Student: The target is a bacterial toxin, or possibly one domain of it: MIVWDEKKNIKLKLERNISFETVSDIILNKQYLDILDNPSRADQNLFVIEVNKYIYAVPFIIDKESNIVLKTIFPSRKLNKKYGGKND

The starting design is a 94-residue minibinder: SVYDLVAKFLSKKDRRALRQDIRDARKALRKLKKNPTKKARIDAIIFLTLLKIGLVQLRASLVEKSTDKDRIKEIKASHKAAIDQIKAAIKALQ

Predicted starting complex, target first:
Amino acid sequence: MIVWDEKKNIKLKLERNISFETVSDIILNKQYLDILDNPSRADQNLFVIEVNKYIYAVPFIIDKESNIVLKTIFPSRKLNKKYGGKND
Amino acid sequence: SVYDLVAKFLSKKDRRALRQDIRDARKALRKLKKNPTKKARIDAIIFLTLLKIGLVQLRASLVEKSTDKDRIKEIKASHKAAIDQIKAAIKALQ
């Protein structure tokens, strides 16, 4: 399964107008751009995802039941520079 | 094989989608065998997990469409066997 904390999801919807449901659909369709190490959390990885022309990082773990556990969603200008359009 | 356990229950479209998910997972496993990096291991775990999720979704759809209790038991047993193989493969990489 792809799972998350619903209290966090509600907060993301209210504060950032983005949801774990949207992220889950992208992951299930293999539409993520990359998987990276999380430099701040050695126990976590990041999905790199594009939603509405913004690049987001999505920290996750794989739990002992083999679920993808999504932790949060944050926009990233650094990742947008790397994975977005590169026209100078 | 995972495919052989469940294929008889699936439409042509679903068989094709399942074969693609299996190919994607096998490709990730071959890459990991050739170059056993942390990234290759995480990629393989993710593709195996997506394959497992796909099987869970196929099982749910087949059960919803079925009215025959004996066929429902067959669907559940075959998909459980396939899912358990994938869970074991994921655990071996963790």

What is the site like?

Tutor: It is a hydrophobic patch, including target Ile27, Leu28, Ile35, Phe47, Phe60 and Ile68, with charged neighbours such as target Lys30, Asp34 and Asp37. The binder's third helix lies across it. All structures and outcomes here are computed, and none is measured.

Student: The first trial makes the binder mutations p.Ile46Val and p.Gln94Met. What happens?

Tutor: Ile46, in helix 3, rests on target Ile35, Phe47, Phe60 and Ile68, while terminal Gln94 grazes target Ile62. Predicted affinity increases, and both mutations are kept. Val46 retains those partners except Ile68, and Met94 settles against Ile62. Either change could be responsible.

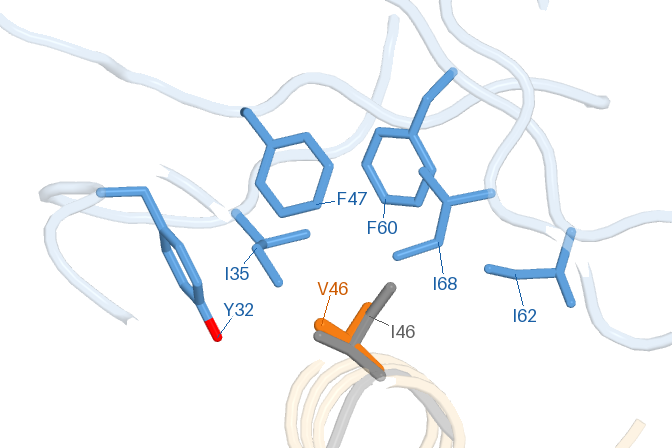
The p.Ile46Val mutation with target Tyr32, Ile35, Phe47, Phe60, Ile62 and Ile68, showing the old side chain gray, the new orange and target residues blue. Throughout, dashed lines are the polar contacts of just the one model drawn; only those that persist from model to model count as bonds in the text.

Student: Building on that, what about p.Ile42Asp with p.Lys87Glu?

Tutor: Ile42, in helix 3, contacts target Asn45; Lys87, in helix 4, brushes target Glu65 and Ser66. The pair is predicted to be very harmful and is dropped. No reliable pose emerges, though the new acids might repel target Asp37 and Glu65.

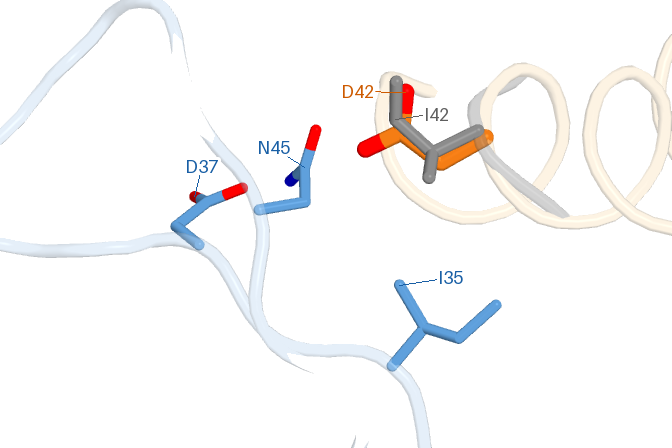
The p.Ile42Asp mutation, laid onto the earlier design's pose, with target Ile35, Asp37 and Asn45.

Student: And p.Ile42Leu with p.Phe47Asp?

Tutor: Ile42 meets target Asn45, and the binder's own Phe47, in helix 3, leans on target Lys30. Predicted affinity holds steady, so neither is kept. Leu42 adds target Ile35, while Asp47 only skims target Tyr32. A gain and a loss may cancel.

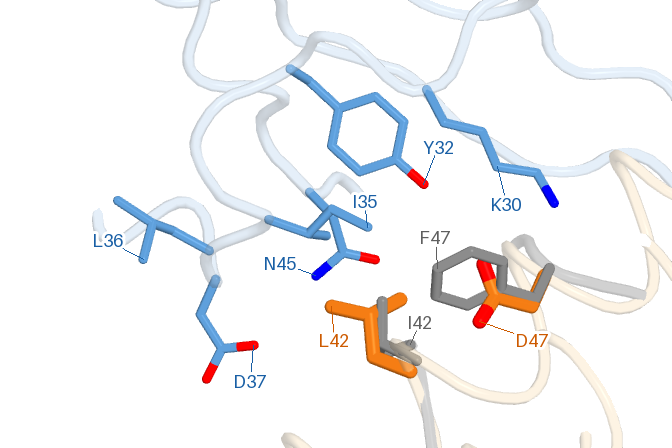
Mutations p.Ile42Leu and p.Phe47Asp with target Lys30, Tyr32, Ile35 and Asn45.

Student: What does p.Phe47Leu do alone?

Tutor: It replaces that ring against target Lys30. This is predicted to be helpful and joins the best design so far. Leu47 still touches Lys30, and binder Ile42 gains target Ile35 and Phe60, although binder Lys38 loses its salt bridge to target Asp37. The smaller hydrophobe may let the helix seat better.

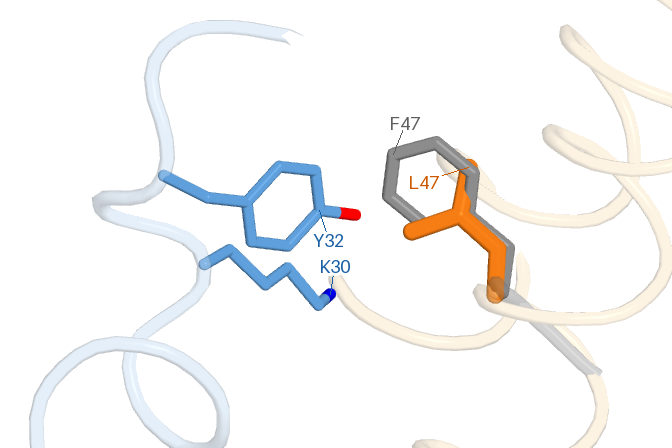
The p.Phe47Leu mutation beside target Lys30 and Tyr32.

Student: How does p.Asp70Lys fare?

Tutor: Asp70, in helix 4, has no lasting target contact. The charge reversal is predicted to be harmless but is not retained. Lysine finds no partner either, probably being too far away.

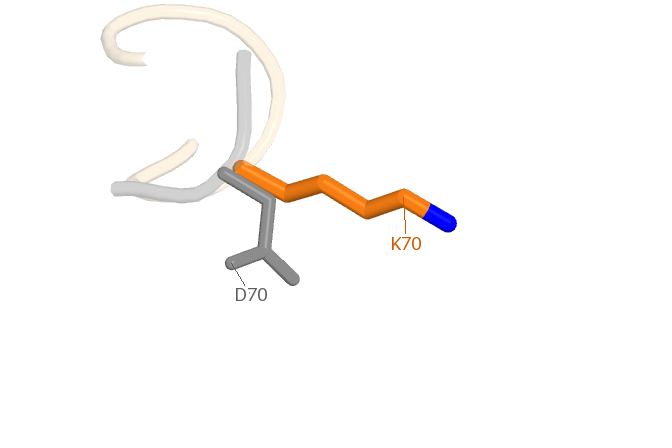
The p.Asp70Lys mutation, with no target residue close enough to draw.

Student: And p.His79Phe?

Tutor: His79, in the same helix, is also off the interface. Predicted affinity is essentially unchanged, and histidine stays. Phenylalanine likewise makes no steady contact, which likely explains the indifference.

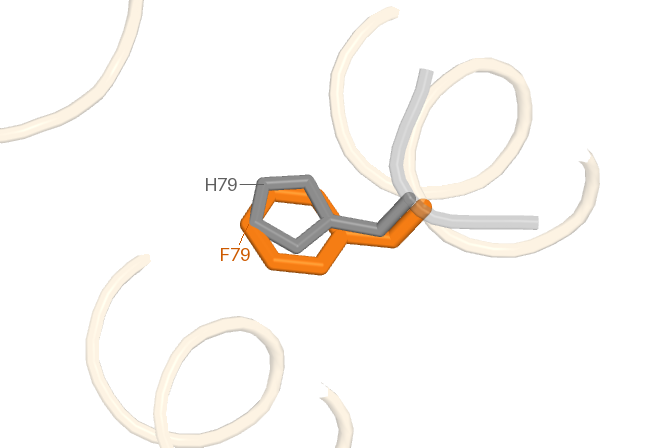
The p.His79Phe mutation, with no target residue in drawing range.

Student: What about p.Ile42Asn with p.Lys52Thr?

Tutor: Ile42 now lies against target Ile35, Asn45 and Phe60. Lys52, in helix 3, hydrogen-bonds to the backbone of target Glu65 and Ser66. Predicted affinity decreases, and both are discarded. Asn42 merely grazes target Asp37 and Asn45, and the short Thr52 loses the hydrogen bonds. Either loss could matter.

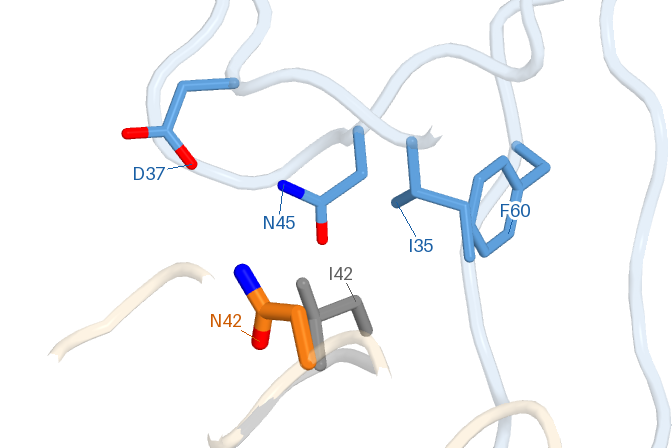
The p.Ile42Asn mutation with target Ile35, Asp37, Asn45 and Phe60.

Student: What follows from p.Asp21Phe with p.Leu47Met?

Tutor: Asp21, in helix 2, forms a salt bridge with target Lys30, which binder Leu47 also touches. The combination is predicted to be harmful and is set aside. Both newcomers contact Lys30, but neither pairs with its charge. The lost bridge is a plausible cause, though methionine may contribute.

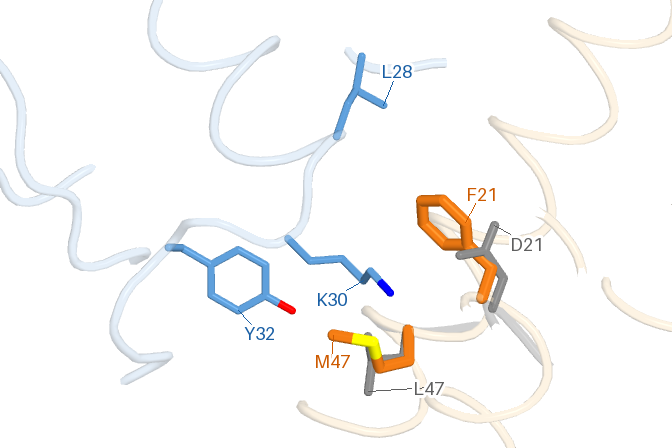
Mutations p.Leu47Met and p.Asp21Phe with target Leu28, Lys30 and Tyr32.

Student: And the trial of p.Ile42Pro?

Tutor: Ile42 starts against target Ile35, Asn45 and Phe60. Predicted affinity decreases, so isoleucine remains. Proline keeps only Asn45 of those partners. Losing the hydrophobic contacts probably hurts, and proline, lacking a backbone amide hydrogen, may also disturb the helix.

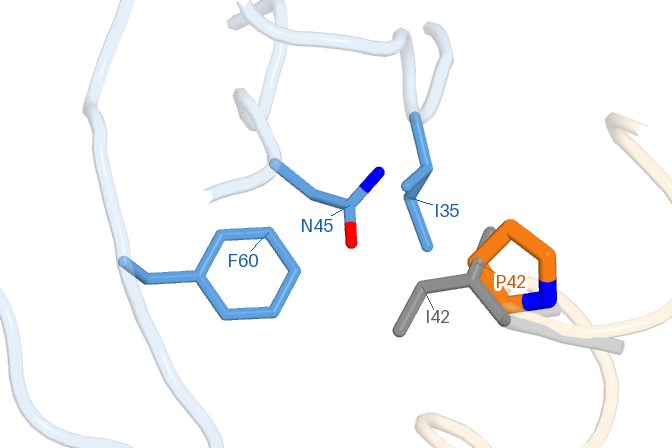
The p.Ile42Pro mutation with target Ile35, Asn45 and Phe60.

Student: What does p.Asp21Trp do?

Tutor: It replaces the acid paired with target Lys30, this time alone. It is predicted to be harmful and is not kept. Tryptophan hardly reaches the lysine, supporting the idea that charge serves this position better than aromatic bulk.

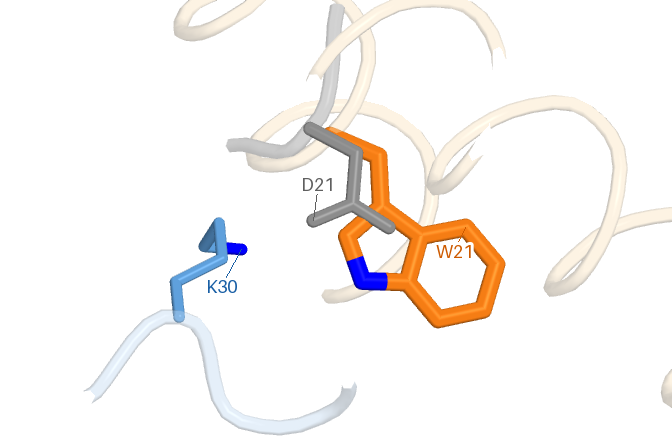
The p.Asp21Trp mutation beside target Lys30.

Student: How about p.Ile90His?

Tutor: Ile90, in helix 4, rests on target Ser66. Predicted affinity decreases, and the mutation is dropped. Histidine keeps that contact and even adds a hydrogen bond, but binder Lys52 stops packing against the same serine. A new hydrogen bond may not repay the cost of disturbing a neighbour.

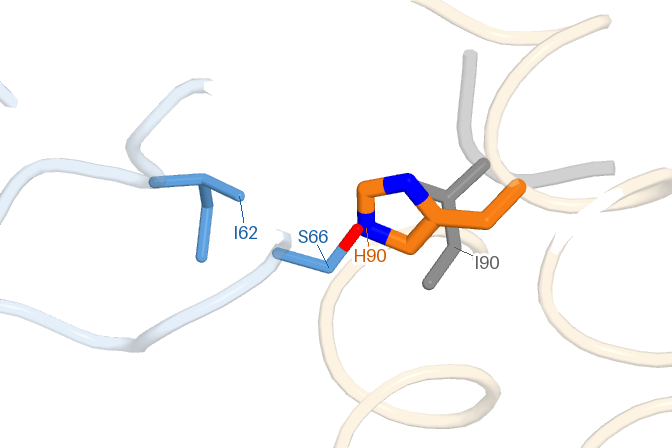
The p.Ile90His mutation with target Ile62 and Ser66.

Student: And p.Ile90Val?

Tutor: This shortens the side chain lying on target Ser66. It is predicted to be harmless, without displacing the best design so far. Valine only brushes target Ile62 and Ser66, while binder Lys38 and Lys87 gain salt bridges to target Asp37 and Glu65, perhaps compensating.

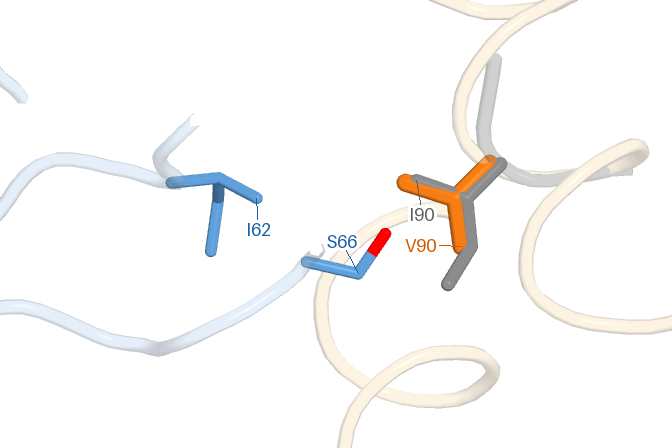
The p.Ile90Val mutation with target Ile62 and Ser66.

Student: What about p.Ile90Tyr?

Tutor: Again Ile90 begins against target Ser66. With tyrosine, predicted affinity decreases, so isoleucine stays. The ring contacts the serine, but binder Lys52 loses its hydrogen bond there and binder Met94 leaves target Ile62. Like histidine, it may crowd this corner.

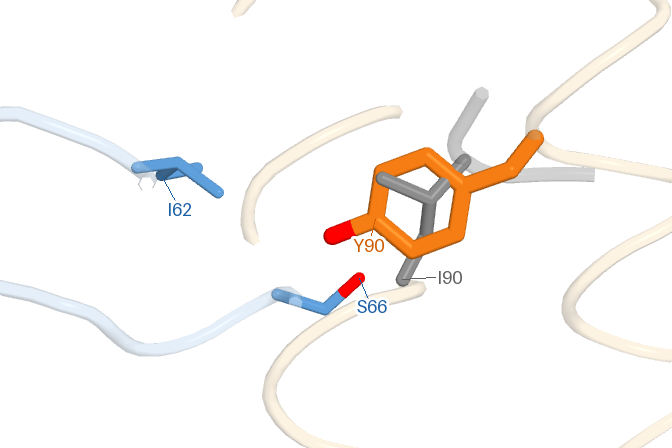
The p.Ile90Tyr mutation with target Ile62 and Ser66.

Student: What happens with p.Leu50Trp?

Tutor: Leu50, in helix 3, nestles against target Ile27 and Leu28. Predicted affinity decreases sharply, and the mutation is rejected. The binder can no longer be placed with confidence, so the new contacts are unknown. Tryptophan is plausibly too large for the space.

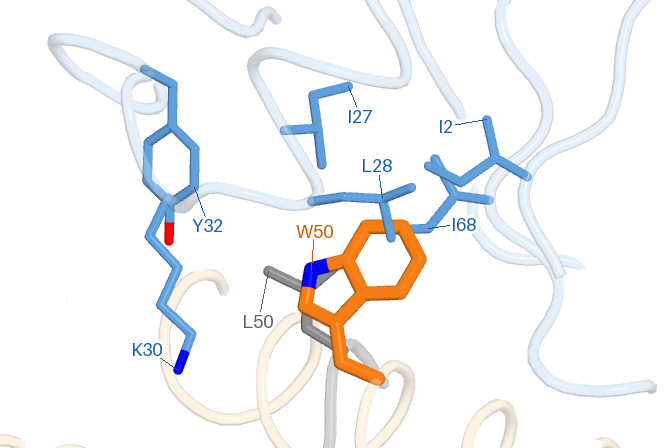
The p.Leu50Trp mutation with target Ile2, Ile27, Leu28, Lys30, Tyr32 and Ile68.

Student: And p.Leu50Ile?

Tutor: The leucine on target Ile27 and Leu28 becomes its isomer. Predicted affinity stays about level, and leucine is retained. Ile50 keeps Ile27 and trades Leu28 for target Lys30 and Tyr32, suggesting that a different shape is tolerated at the same size.

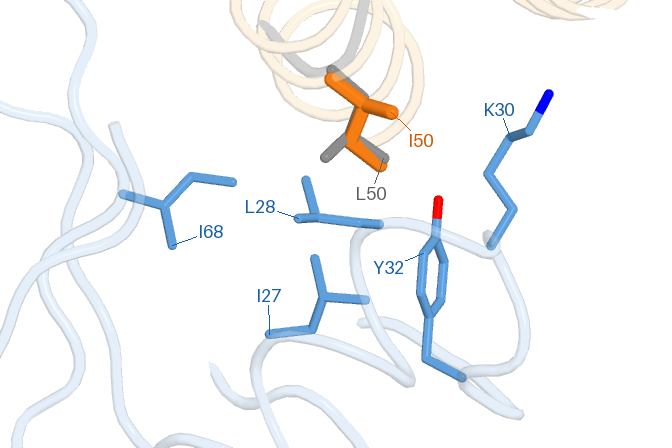
The p.Leu50Ile mutation with target Ile27, Leu28, Lys30, Tyr32 and Ile68.

Student: How does p.Gln20Met fare?

Tutor: Gln20, in helix 2, has only a glancing contact with target Lys30. The swap is predicted to be harmless but is not adopted. Methionine's contact is just as faint, so this position probably contributes little.

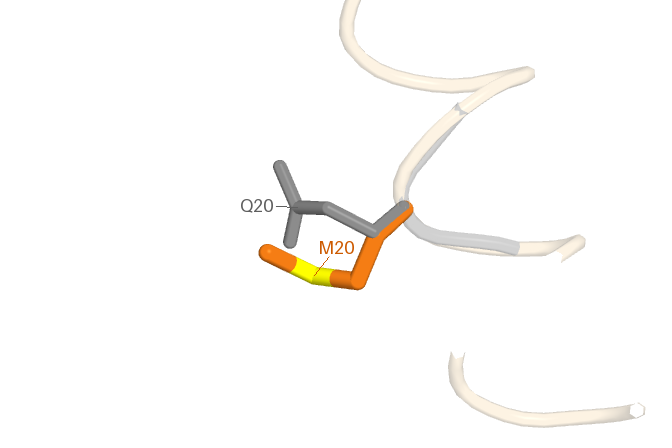
The p.Gln20Met mutation, with no target residue near enough to draw.

Student: What about p.Ile42Ser with p.Thr49Asp?

Tutor: Ile42 covers target Ile35, Asn45 and Phe60, while Thr49, also in helix 3, meets target Ile68. Together the mutations are predicted to be very harmful, and neither survives. Ser42 scarcely reaches target Ile35 and Asn45, and Asp49 holds a charge against the hydrophobic Ile68. Lost packing and the cost of stripping water from an acid could both contribute.

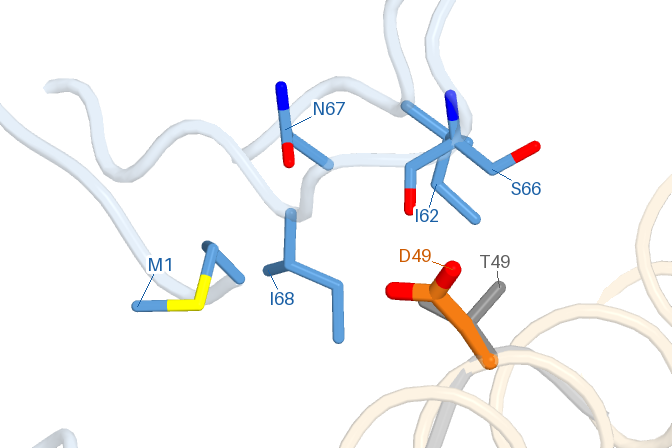
The p.Thr49Asp mutation with target Met1, Ile62, Ser66, Asn67 and Ile68.

Student: And p.Val56Glu?

Tutor: Val56, in helix 3, has no consistent target partner. Predicted affinity increases, and the mutation is kept. Glu56 hydrogen-bonds to the backbone of target Met1, and binder Lys87 gains a salt bridge with target Glu65. The longer, polar side chain seems to reach a group that valine cannot use.

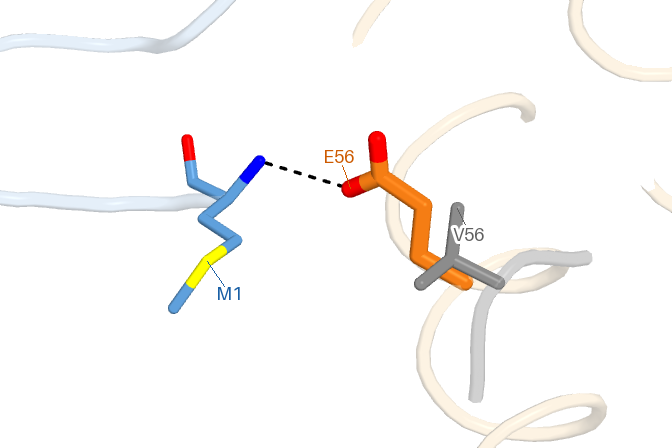
The p.Val56Glu mutation beside target Met1.

Student: Which design comes out best overall?

Tutor: The one carrying p.Ile46Val, p.Phe47Leu, p.Val56Glu and p.Gln94Met. Its predicted affinity is far above the starting design's, and its interface is modelled with confidence.

Its sequence is: SVYDLVAKFLSKKDRRALRQDIRDARKALRKLKKNPTKKARIDAIVLLTLLKIGLEQLRASLVEKSTDKDRIKEIKASHKAAIDQIKAAIKALM

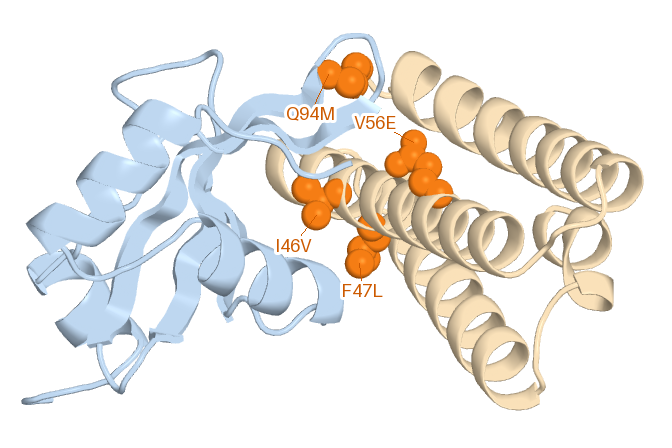
The whole final complex, with the target pale blue, the binder pale orange and side chains that differ from the start as orange spheres.

Student: So what does this target want from a binder?

Tutor: The predictions favor moderately sized aliphatic side chains along helix 3. Binder Ile42 and Val46 cover target Ile35 and Phe60, binder Leu47 lies on target Lys30, and leucine or isoleucine at 50 meets target Ile27. Binder Thr49 and Ile53 extend this face to target Ile68 and Met1. Beyond that helix, isoleucine or valine suits position 90 beside target Ser66, and binder Met94 reaches target Ile62, though its benefit is never separated from Val46's.

Around that core, they favor complementary polar groups. Binder Asp21 and Asp24 pair with target Lys30, and binder Lys38, Lys39 and Lys87 with target Asp37, Asp34 and Glu65. The long side chains of binder Lys52 and Glu56 reach the target backbone at Ser66 and Met1.

They disfavor rings at 21 and 90, tryptophan at 50 and proline at 42. Small polar residues at 42, acids at 49 or 87, and threonine at 52 also look risky, although that evidence comes only from paired mutations.